Researcher: The target is an endoribonuclease from Alcaligenaceae: MSAPLTVTLPGAVHSLPFSPALVWGGLVFVSGQVGKHPVSDAFAEDIDAQTRQTLSNIKALLEAAGTSLDKALRMTIYMTDMQNEFAAMNAVFKEFFHGALPARSTVGISHLAKPGLKIEIDLVAYKD

The starting nanobody, numbered sequentially along its chain, is: EVQLVESGGGLVQAGGSLRLSCVASGIDLEDKIMAWYRQPPGNERDWVATIDDSGASYADSVKGRFTVSRDNAKNTLYLQMNSLEPEDTATYYCWDTSNEIWGQGTLVTVSS

Predicted starting complex, target first:
Amino acid sequence: MSAPLTVTLPGAVHSLPFSPALVWGGLVFVSGQVGKHPVSDAFAEDIDAQTRQTLSNIKALLEAAGTSLDKALRMTIYMTDMQNEFAAMNAVFKEFFHGALPARSTVGISHLAKPGLKIEIDLVAYKD
Amino acid sequence: EVQLVESGGGLVQAGGSLRLSCVASGIDLEDKIMAWYRQPPGNERDWVATIDDSGASYADSVKGRFTVSRDNAKNTLYLQMNSLEPEDTATYYCWDTSNEIWGQGTLVTVSS
């Protein structure tokens, strides 16, 4: 069994002590992604745009790893204002999935790593 | 040092074919996750295909037309592009997803 392989997005700056994604044994482990653009580090204020950017970042990492969103198995969604923003987040989430849906938890939290971030999502996916 | 060099680009008529090569030095492509990206004029880079030991995957826009492969003995990654369309016009880059290494790219222009 080979050691895990790290997957990164082209042009993204990653100096923090974790891998953006790991591929091992037919599984892809994706670190928590946030609603920041991976190159410019910019993000919008609203939950709709942050959710869309977060899922776009995840989709790009899964593609780079050789898989896709429709092969997501387990997702955890962390939100700083879940009570007020859950419905809006969920509407955007539905746009990204057209077949089998992943197992999912959604939880409210007090803070994310940078002020203004509203959502973070991690997941495990499979690849054939 | 580590280097990826793309070649094989050029001008081609719609419906035509090209085969791109990416020669690696300083690393072995065997056991790597390798990808092709393309950057259309004035746009961000788009994912095209990924290949590793388990197989290959493709963007929807190129499925059935493009095939990624590699020759470990020559340390070379290939992208066979068939049925080319004007929308395929871009600079094509190979990418080592683990080592964050780009080549300089090779330009493909598809005329209608």

Modeller: All structures and binding outcomes here are computed predictions, and none comes from an assay.

Researcher: Should I expect changing the binder's aspartate 28 to threonine to boost binding?

Modeller: No, expect essentially no change. Position 28 lies in CDR1 and makes no lasting contact with the target as either residue, so removing its negative charge probably goes unnoticed at the interface. The starting design remains the baseline.

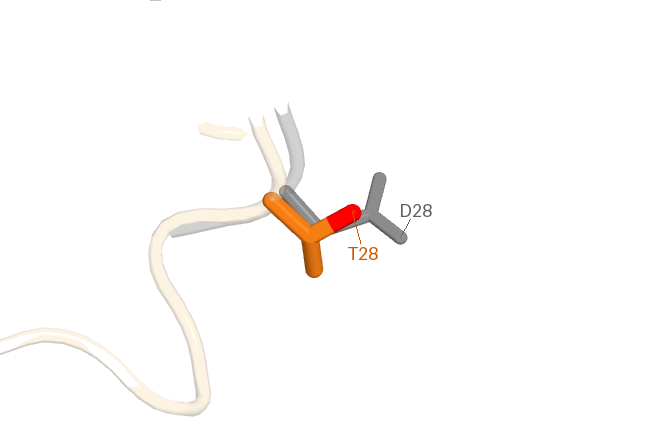
Aspartate 28 to threonine, with the old side chain gray and the new one orange; target residues, blue in these close-ups, are too distant to appear here. These views use one predicted model apiece and draw its polar contacts as dashes; some don't hold up in repeat predictions, and the text doesn't count them.

Researcher: Is aspartate 52 to glutamate, together with serine 57 to valine, favourable for binding?

Modeller: No, the pair is predicted to be unfavourable. Both sit in CDR2. Glu52 keeps the salt bridge that aspartate makes with the target's Lys127, and Val57 rests against target Gly66 as serine does. Elsewhere, the binder's Trp95 gains contact with target Leu9, while its Thr50 loses a hydrogen bond to the backbone of target Ala64. A longer acid or a branched neighbour may shift the loop, but I cannot separate their effects. Neither is kept.

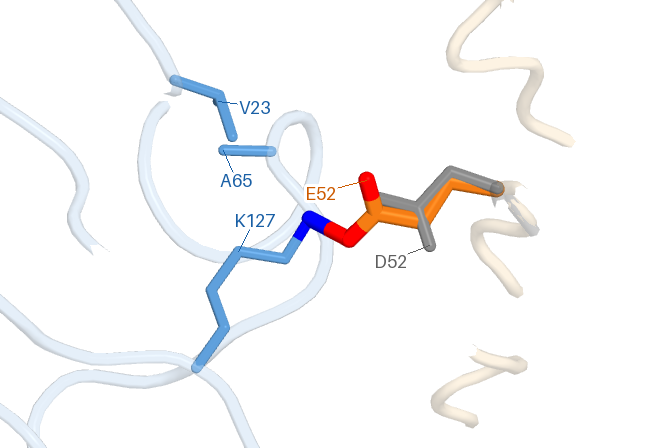
Aspartate 52 to glutamate, with target residues Val23, Ala65 and Lys127.

Researcher: Do threonine 97 to serine and glutamate 100 to arginine make the association less stable?

Modeller: No, the modelled association becomes more stable. Both are in CDR3, beside the target's Val7 and Thr8. Ser97 still touches Val7 and still hydrogen-bonds to Thr8 through its own backbone, but its hydroxyl now binds the Thr8 backbone, replacing a bond between the two backbones. Arg100 lies against Thr8 without the hydrogen bond glutamate makes there. The binder's Trp95 gains contact with target Leu9, and its Ser98 loses a bond to the backbone of target Thr6.

Shedding a methyl group may let the loop settle better, or the charge reversal may help; the credit belongs to the pair. This mutant becomes the baseline.

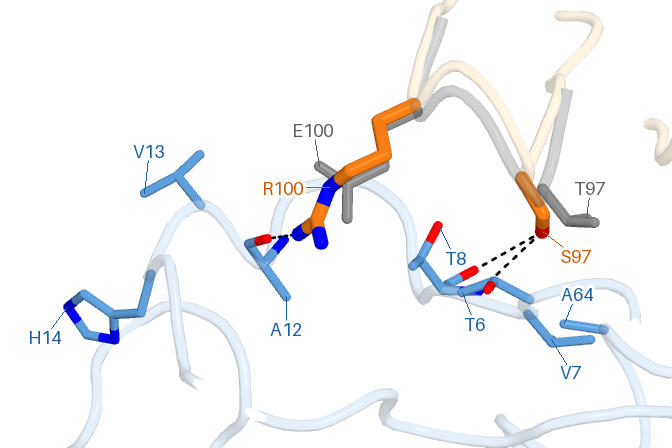
Threonine 97 to serine and glutamate 100 to arginine, with target residues including Val7, Thr8 and His14.

Researcher: How would arginine 100 to leucine change engagement with the target?

Modeller: It weakens predicted engagement sharply. Arg100 lies against target Thr8, whereas the leucine mutant cannot be placed reliably on the target, so there are no new contacts to interpret. Arginine and glutamate both offer a flexible stem with a charged tip, and a branched, wholly hydrophobic side chain may suit this polar spot poorly. Arg100 stays.

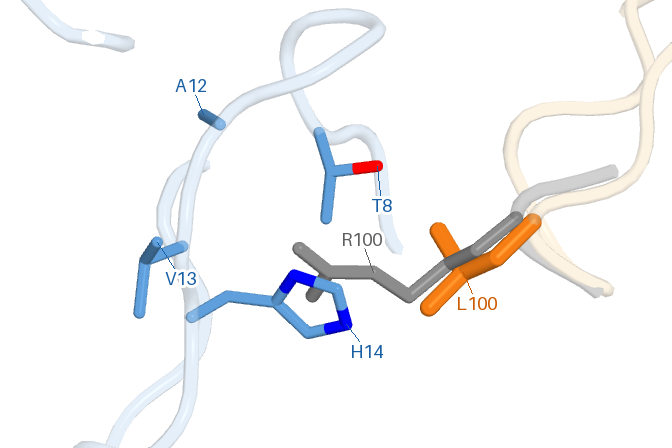
Arginine 100 to leucine, with target residues Thr8, Ala12, Val13 and His14.

Researcher: Is binding diminished in the serine 97 to glutamine mutant?

Modeller: Yes, predicted binding is greatly diminished. Gln97 still touches target Val7 and bonds to the Thr8 backbone, but the hydrogen bond from its own backbone to Thr8 disappears. The binder's Trp95 also loses its packing against target Thr8 and Leu9 and its bond to the Thr8 backbone. A new bond from binder Ser57 to the backbone of target Gly66 does not compensate. I infer that glutamine is too long and pushes CDR3 out of place. Ser97 stays.

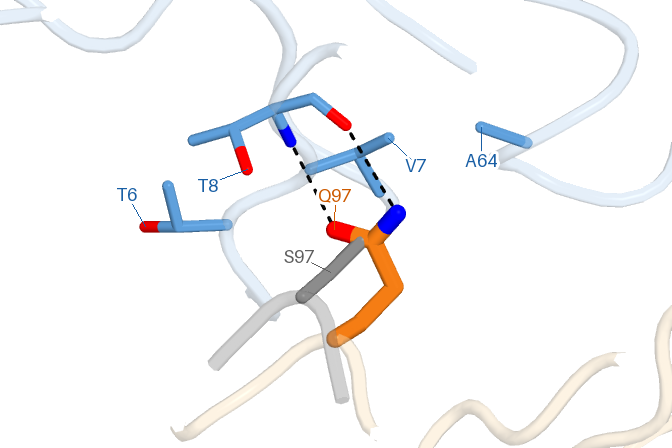
Serine 97 to glutamine, with target residues Thr6, Val7, Thr8 and Ala64.

Researcher: Would isoleucine 33 to leucine, with arginine 100 to glutamate, be a gain or a loss?

Modeller: A predicted loss. In CDR1, Ile33 sits against the target's hydrophobic Leu5 and Val23, and leucine trades those for target Ala65. Glu100 keeps contact with target Thr8 and also touches and hydrogen-bonds to target His14, while binder Trp95 loses target Leu9. The extra hydrogen bond is evidently not enough, though this mutant alone cannot show which replacement costs more. The baseline stands.

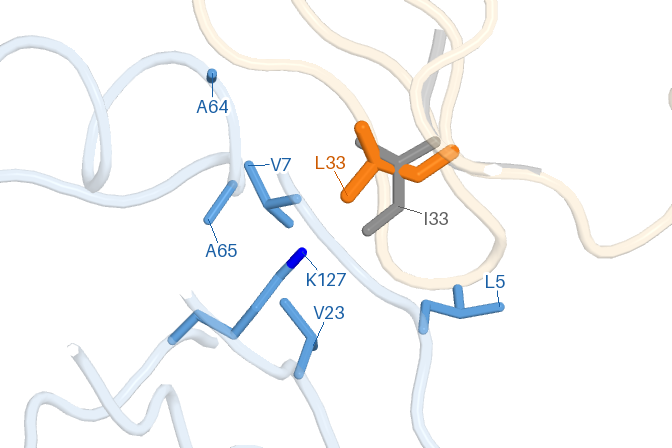
Isoleucine 33 to leucine, with target residues including Leu5, Val23 and Ala65.

Researcher: Should I expect a boost from isoleucine 33 to valine and serine 57 to isoleucine?

Modeller: No, expect a decline. The shorter Val33 touches target Ala65 but no longer reaches Leu5 or Val23. Ile57 keeps serine's contact with target Gly66 and adds Thr67. Lost hydrophobic packing at 33 could explain the result, as could bulk at 57, where valine also belongs to a weaker pair. Neither replacement is kept.

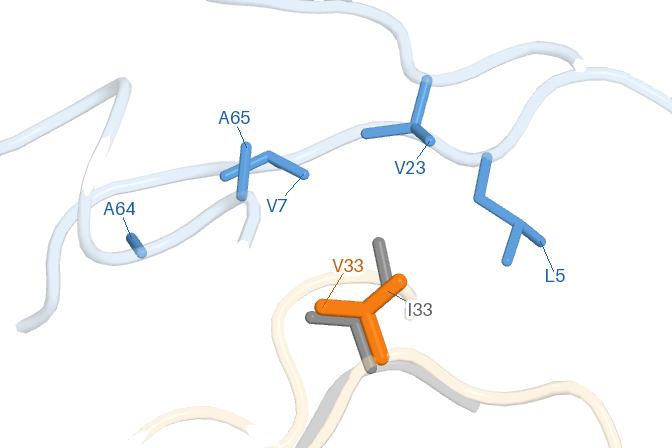
Isoleucine 33 to valine, with target residues including Leu5, Val23 and Ala65.

Researcher: Is serine 54 to arginine a favourable change for binding?

Modeller: Yes, the prediction is favourable. Ser54, in CDR2, only grazes the target's Lys127 and Asp128, while arginine reaches far enough to lie against target Gly26. Glycine leaves its backbone exposed, so a long, flexible side chain can plausibly cover it and extend the interface. Although Asp128 is nearby, no salt bridge is predicted. Arg54 joins the baseline.

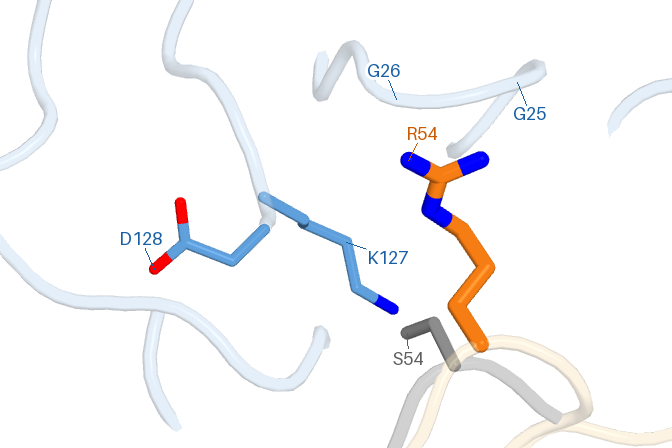
Serine 54 to arginine, with target residues Gly25, Gly26, Lys127 and Asp128.

Researcher: Do aspartate 31 to asparagine and isoleucine 33 to leucine destabilize the association?

Modeller: No, predicted stability is about the same. Position 31, in CDR1, only brushes target Leu5, with or without its charge. Leu33 keeps contact with Leu5 and exchanges target Val23 for Ala65, and binder Thr50 gains packing and a hydrogen bond at the backbone of target Ala64. The gains and losses seem to balance, so the baseline is unchanged.

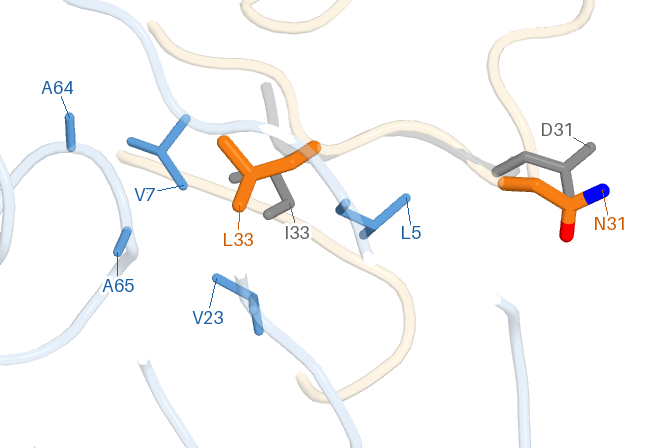
Isoleucine 33 to leucine and aspartate 31 to asparagine, with target residues including Leu5, Val23 and Ala65.

Researcher: How would aspartate 52 to glutamate, combined with serine 98 to isoleucine, change engagement?

Modeller: It weakens engagement severely in the prediction. In the baseline, Asp52 forms the salt bridge with target Lys127, and Ser98 in CDR3 skims target Leu5 and Thr6. The mutant has no dependable binding arrangement. Glutamate can reach Lys127 when paired with Val57, which casts some suspicion on the bulky Ile98, but both mutants carrying Glu52 fare worse. Neither replacement goes forward.

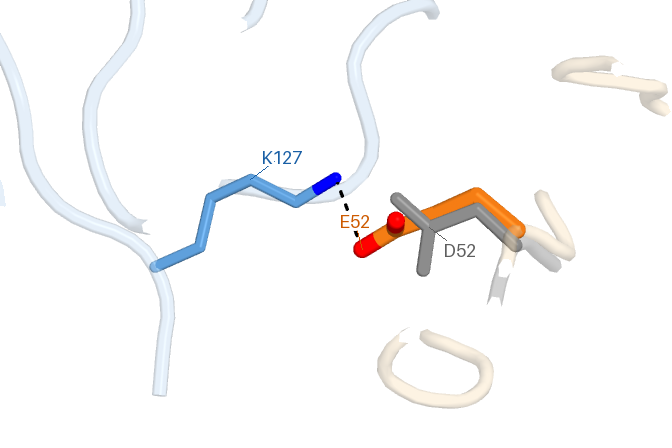
Aspartate 52 to glutamate, with target residue Lys127.

Researcher: Is binding diminished by aspartate 53 to serine?

Modeller: No, predicted binding is about the same. Although position 53 lies between two CDR2 residues that touch the target, neither aspartate nor serine holds a contact there. Its charge appears dispensable, and the baseline keeps Asp53.

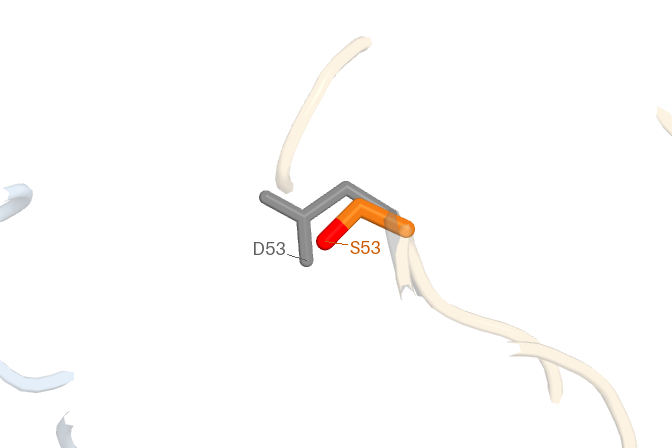
Aspartate 53 to serine, with no target residue near enough to draw.

Researcher: Would arginine 54 to leucine and serine 98 to threonine be a gain or a loss?

Modeller: A loss, as modelled. Leu54 gives up arginine's contact with target Gly26 and leans on target Lys127 instead. Thr98 makes a hydrogen bond to the backbone of target Thr6, which serine only skims, but binder Trp95 loses its packing against target Thr8 and Leu9. The shorter reach at 54 or a disturbed CDR3 could each be responsible. Arg54 and Ser98 stay.

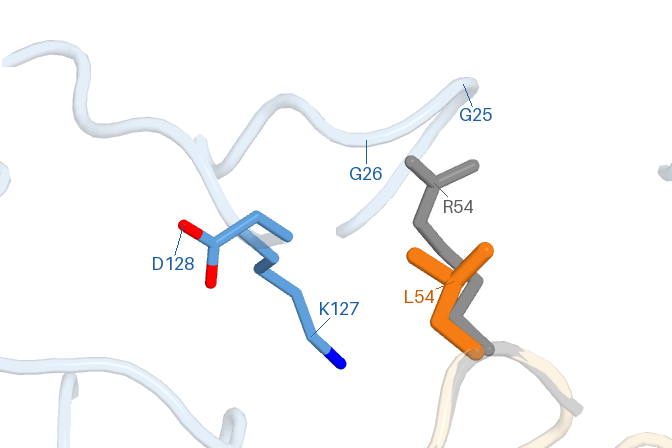
Arginine 54 to leucine, with target residues Gly25, Gly26, Lys127 and Asp128.

Researcher: Should I expect serine 98 to glycine to boost binding?

Modeller: No, expect little change. Serine makes only glancing contact with target Leu5 and Thr6, and glycine still brushes Thr6. Binder Thr50 gains a bond to the backbone of target Ala64, without a clear benefit. The serine side chain seems to contribute little, and the baseline remains.

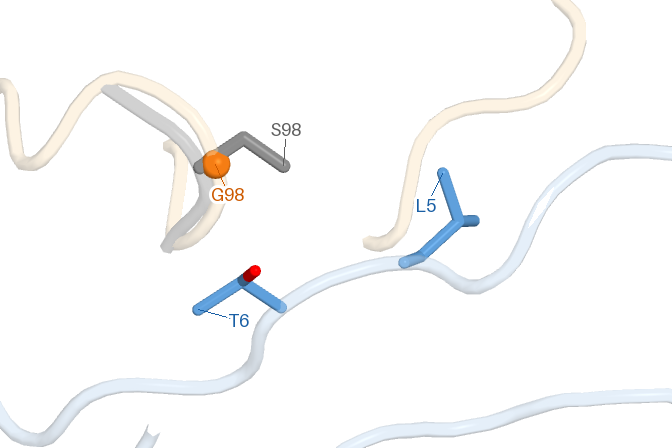
Serine 98 to glycine, with target residues Leu5 and Thr6.

Researcher: Is isoleucine 33 to leucine favourable on its own?

Modeller: It is predicted to be neutral. Leucine leaves target Leu5 and Val23 for Ala65, while binder Thr50 gains packing and a hydrogen bond at the backbone of target Ala64. A hydrophobic residue of the same size apparently finds an equivalent fit. This also points to Glu100 as the liability in the earlier pairing with Leu33, although that baseline lacks Arg54. Ile33 stays.

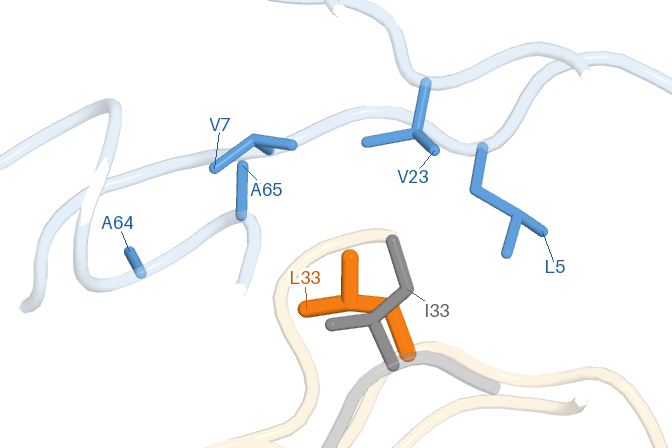
Isoleucine 33 to leucine, with target residues including Leu5, Val23, Ala64 and Ala65.

Researcher: Do isoleucine 33 to threonine and aspartate 52 to serine make the association less stable?

Modeller: Yes, the predicted association is far less stable, and no trustworthy bound structure emerges. Threonine puts a smaller, polar group where isoleucine meets target Leu5 and Val23, and serine lacks the charge for a salt bridge with target Lys127. Removing both anchors plausibly explains the drop, though their shares are unknown. The baseline holds.

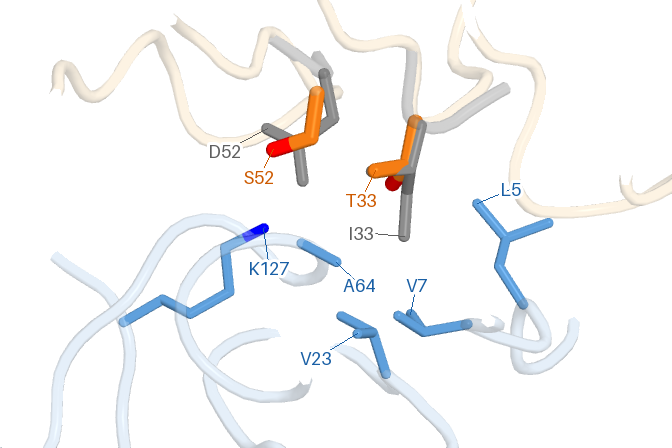
Isoleucine 33 to threonine and aspartate 52 to serine, laid onto the baseline's pose, with target residues including Leu5, Val23 and Lys127.

Researcher: How would isoleucine 33 to methionine change engagement?

Modeller: It weakens predicted engagement. Methionine keeps target Leu5 and Val23 and adds Val7 and Ala65. Binder Thr50 gains packing and a hydrogen bond at target Ala64, and binder Ser57 bonds to the backbone of target Gly66. These added contacts do not explain the decline; perhaps the flexible side chain pays a price for being held still. Ile33 is retained.

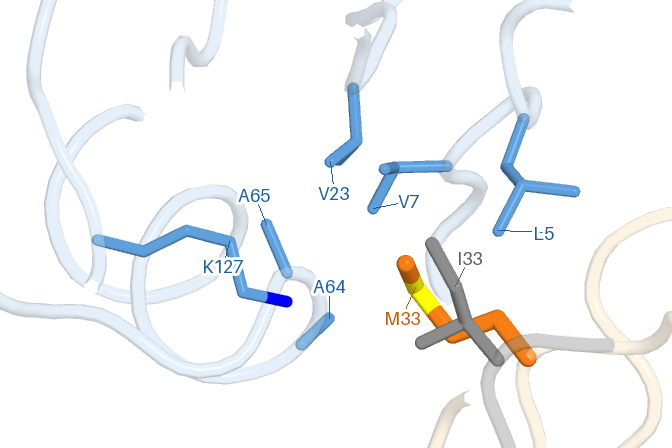
Isoleucine 33 to methionine, with target residues including Leu5, Val7, Val23 and Ala65.

Researcher: Which design comes out best overall?

Modeller: The one carrying serine 54 to arginine, threonine 97 to serine and glutamate 100 to arginine. It is predicted to bind far better than the start, with moderate confidence in the modelled interface.

Its sequence is: EVQLVESGGGLVQAGGSLRLSCVASGIDLEDKIMAWYRQPPGNERDWVATIDDRGASYADSVKGRFTVSRDNAKNTLYLQMNSLEPEDTATYYCWDSSNRIWGQGTLVTVSS

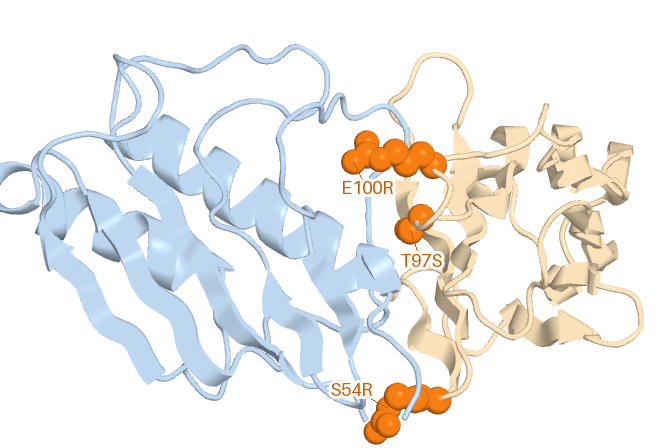
The whole final complex, with the target pale blue, the binder pale orange and the side chains that differ from the start as orange spheres.

Researcher: What does this target want from a binder?

Modeller: The predictions favour a close fit along the target's stretch from Val7 to Pro10. Binder Trp95 covers Thr8, Leu9 and Pro10, with framework residues Tyr37 and Trp102 also meeting Pro10, though these aromatics are never varied. Beside them, the preference is for a small hydroxyl-bearing residue at binder position 97 and arginine at 100.

Elsewhere, the predictions favour isoleucine or leucine at 33 by the target's hydrophobic patch, aspartate at 52 facing target Lys127, and arginine at 54 reaching target Gly26. The binder's Trp47, Thr50 and Ser57 hold the target's Glu63 and Gly66. Binder positions 28, 31 and 53 appear tolerant of the replacements tried.

The predictions argue against glutamine at 97, leucine at 100 and methionine at 33. Branched residues at 57 or 98, smaller ones at 33, leucine at 54 and replacements of Asp52 are also suspect, though only on evidence from pairs. Extra contacts alone do not ensure better predicted binding, especially when Trp95 loses its fit.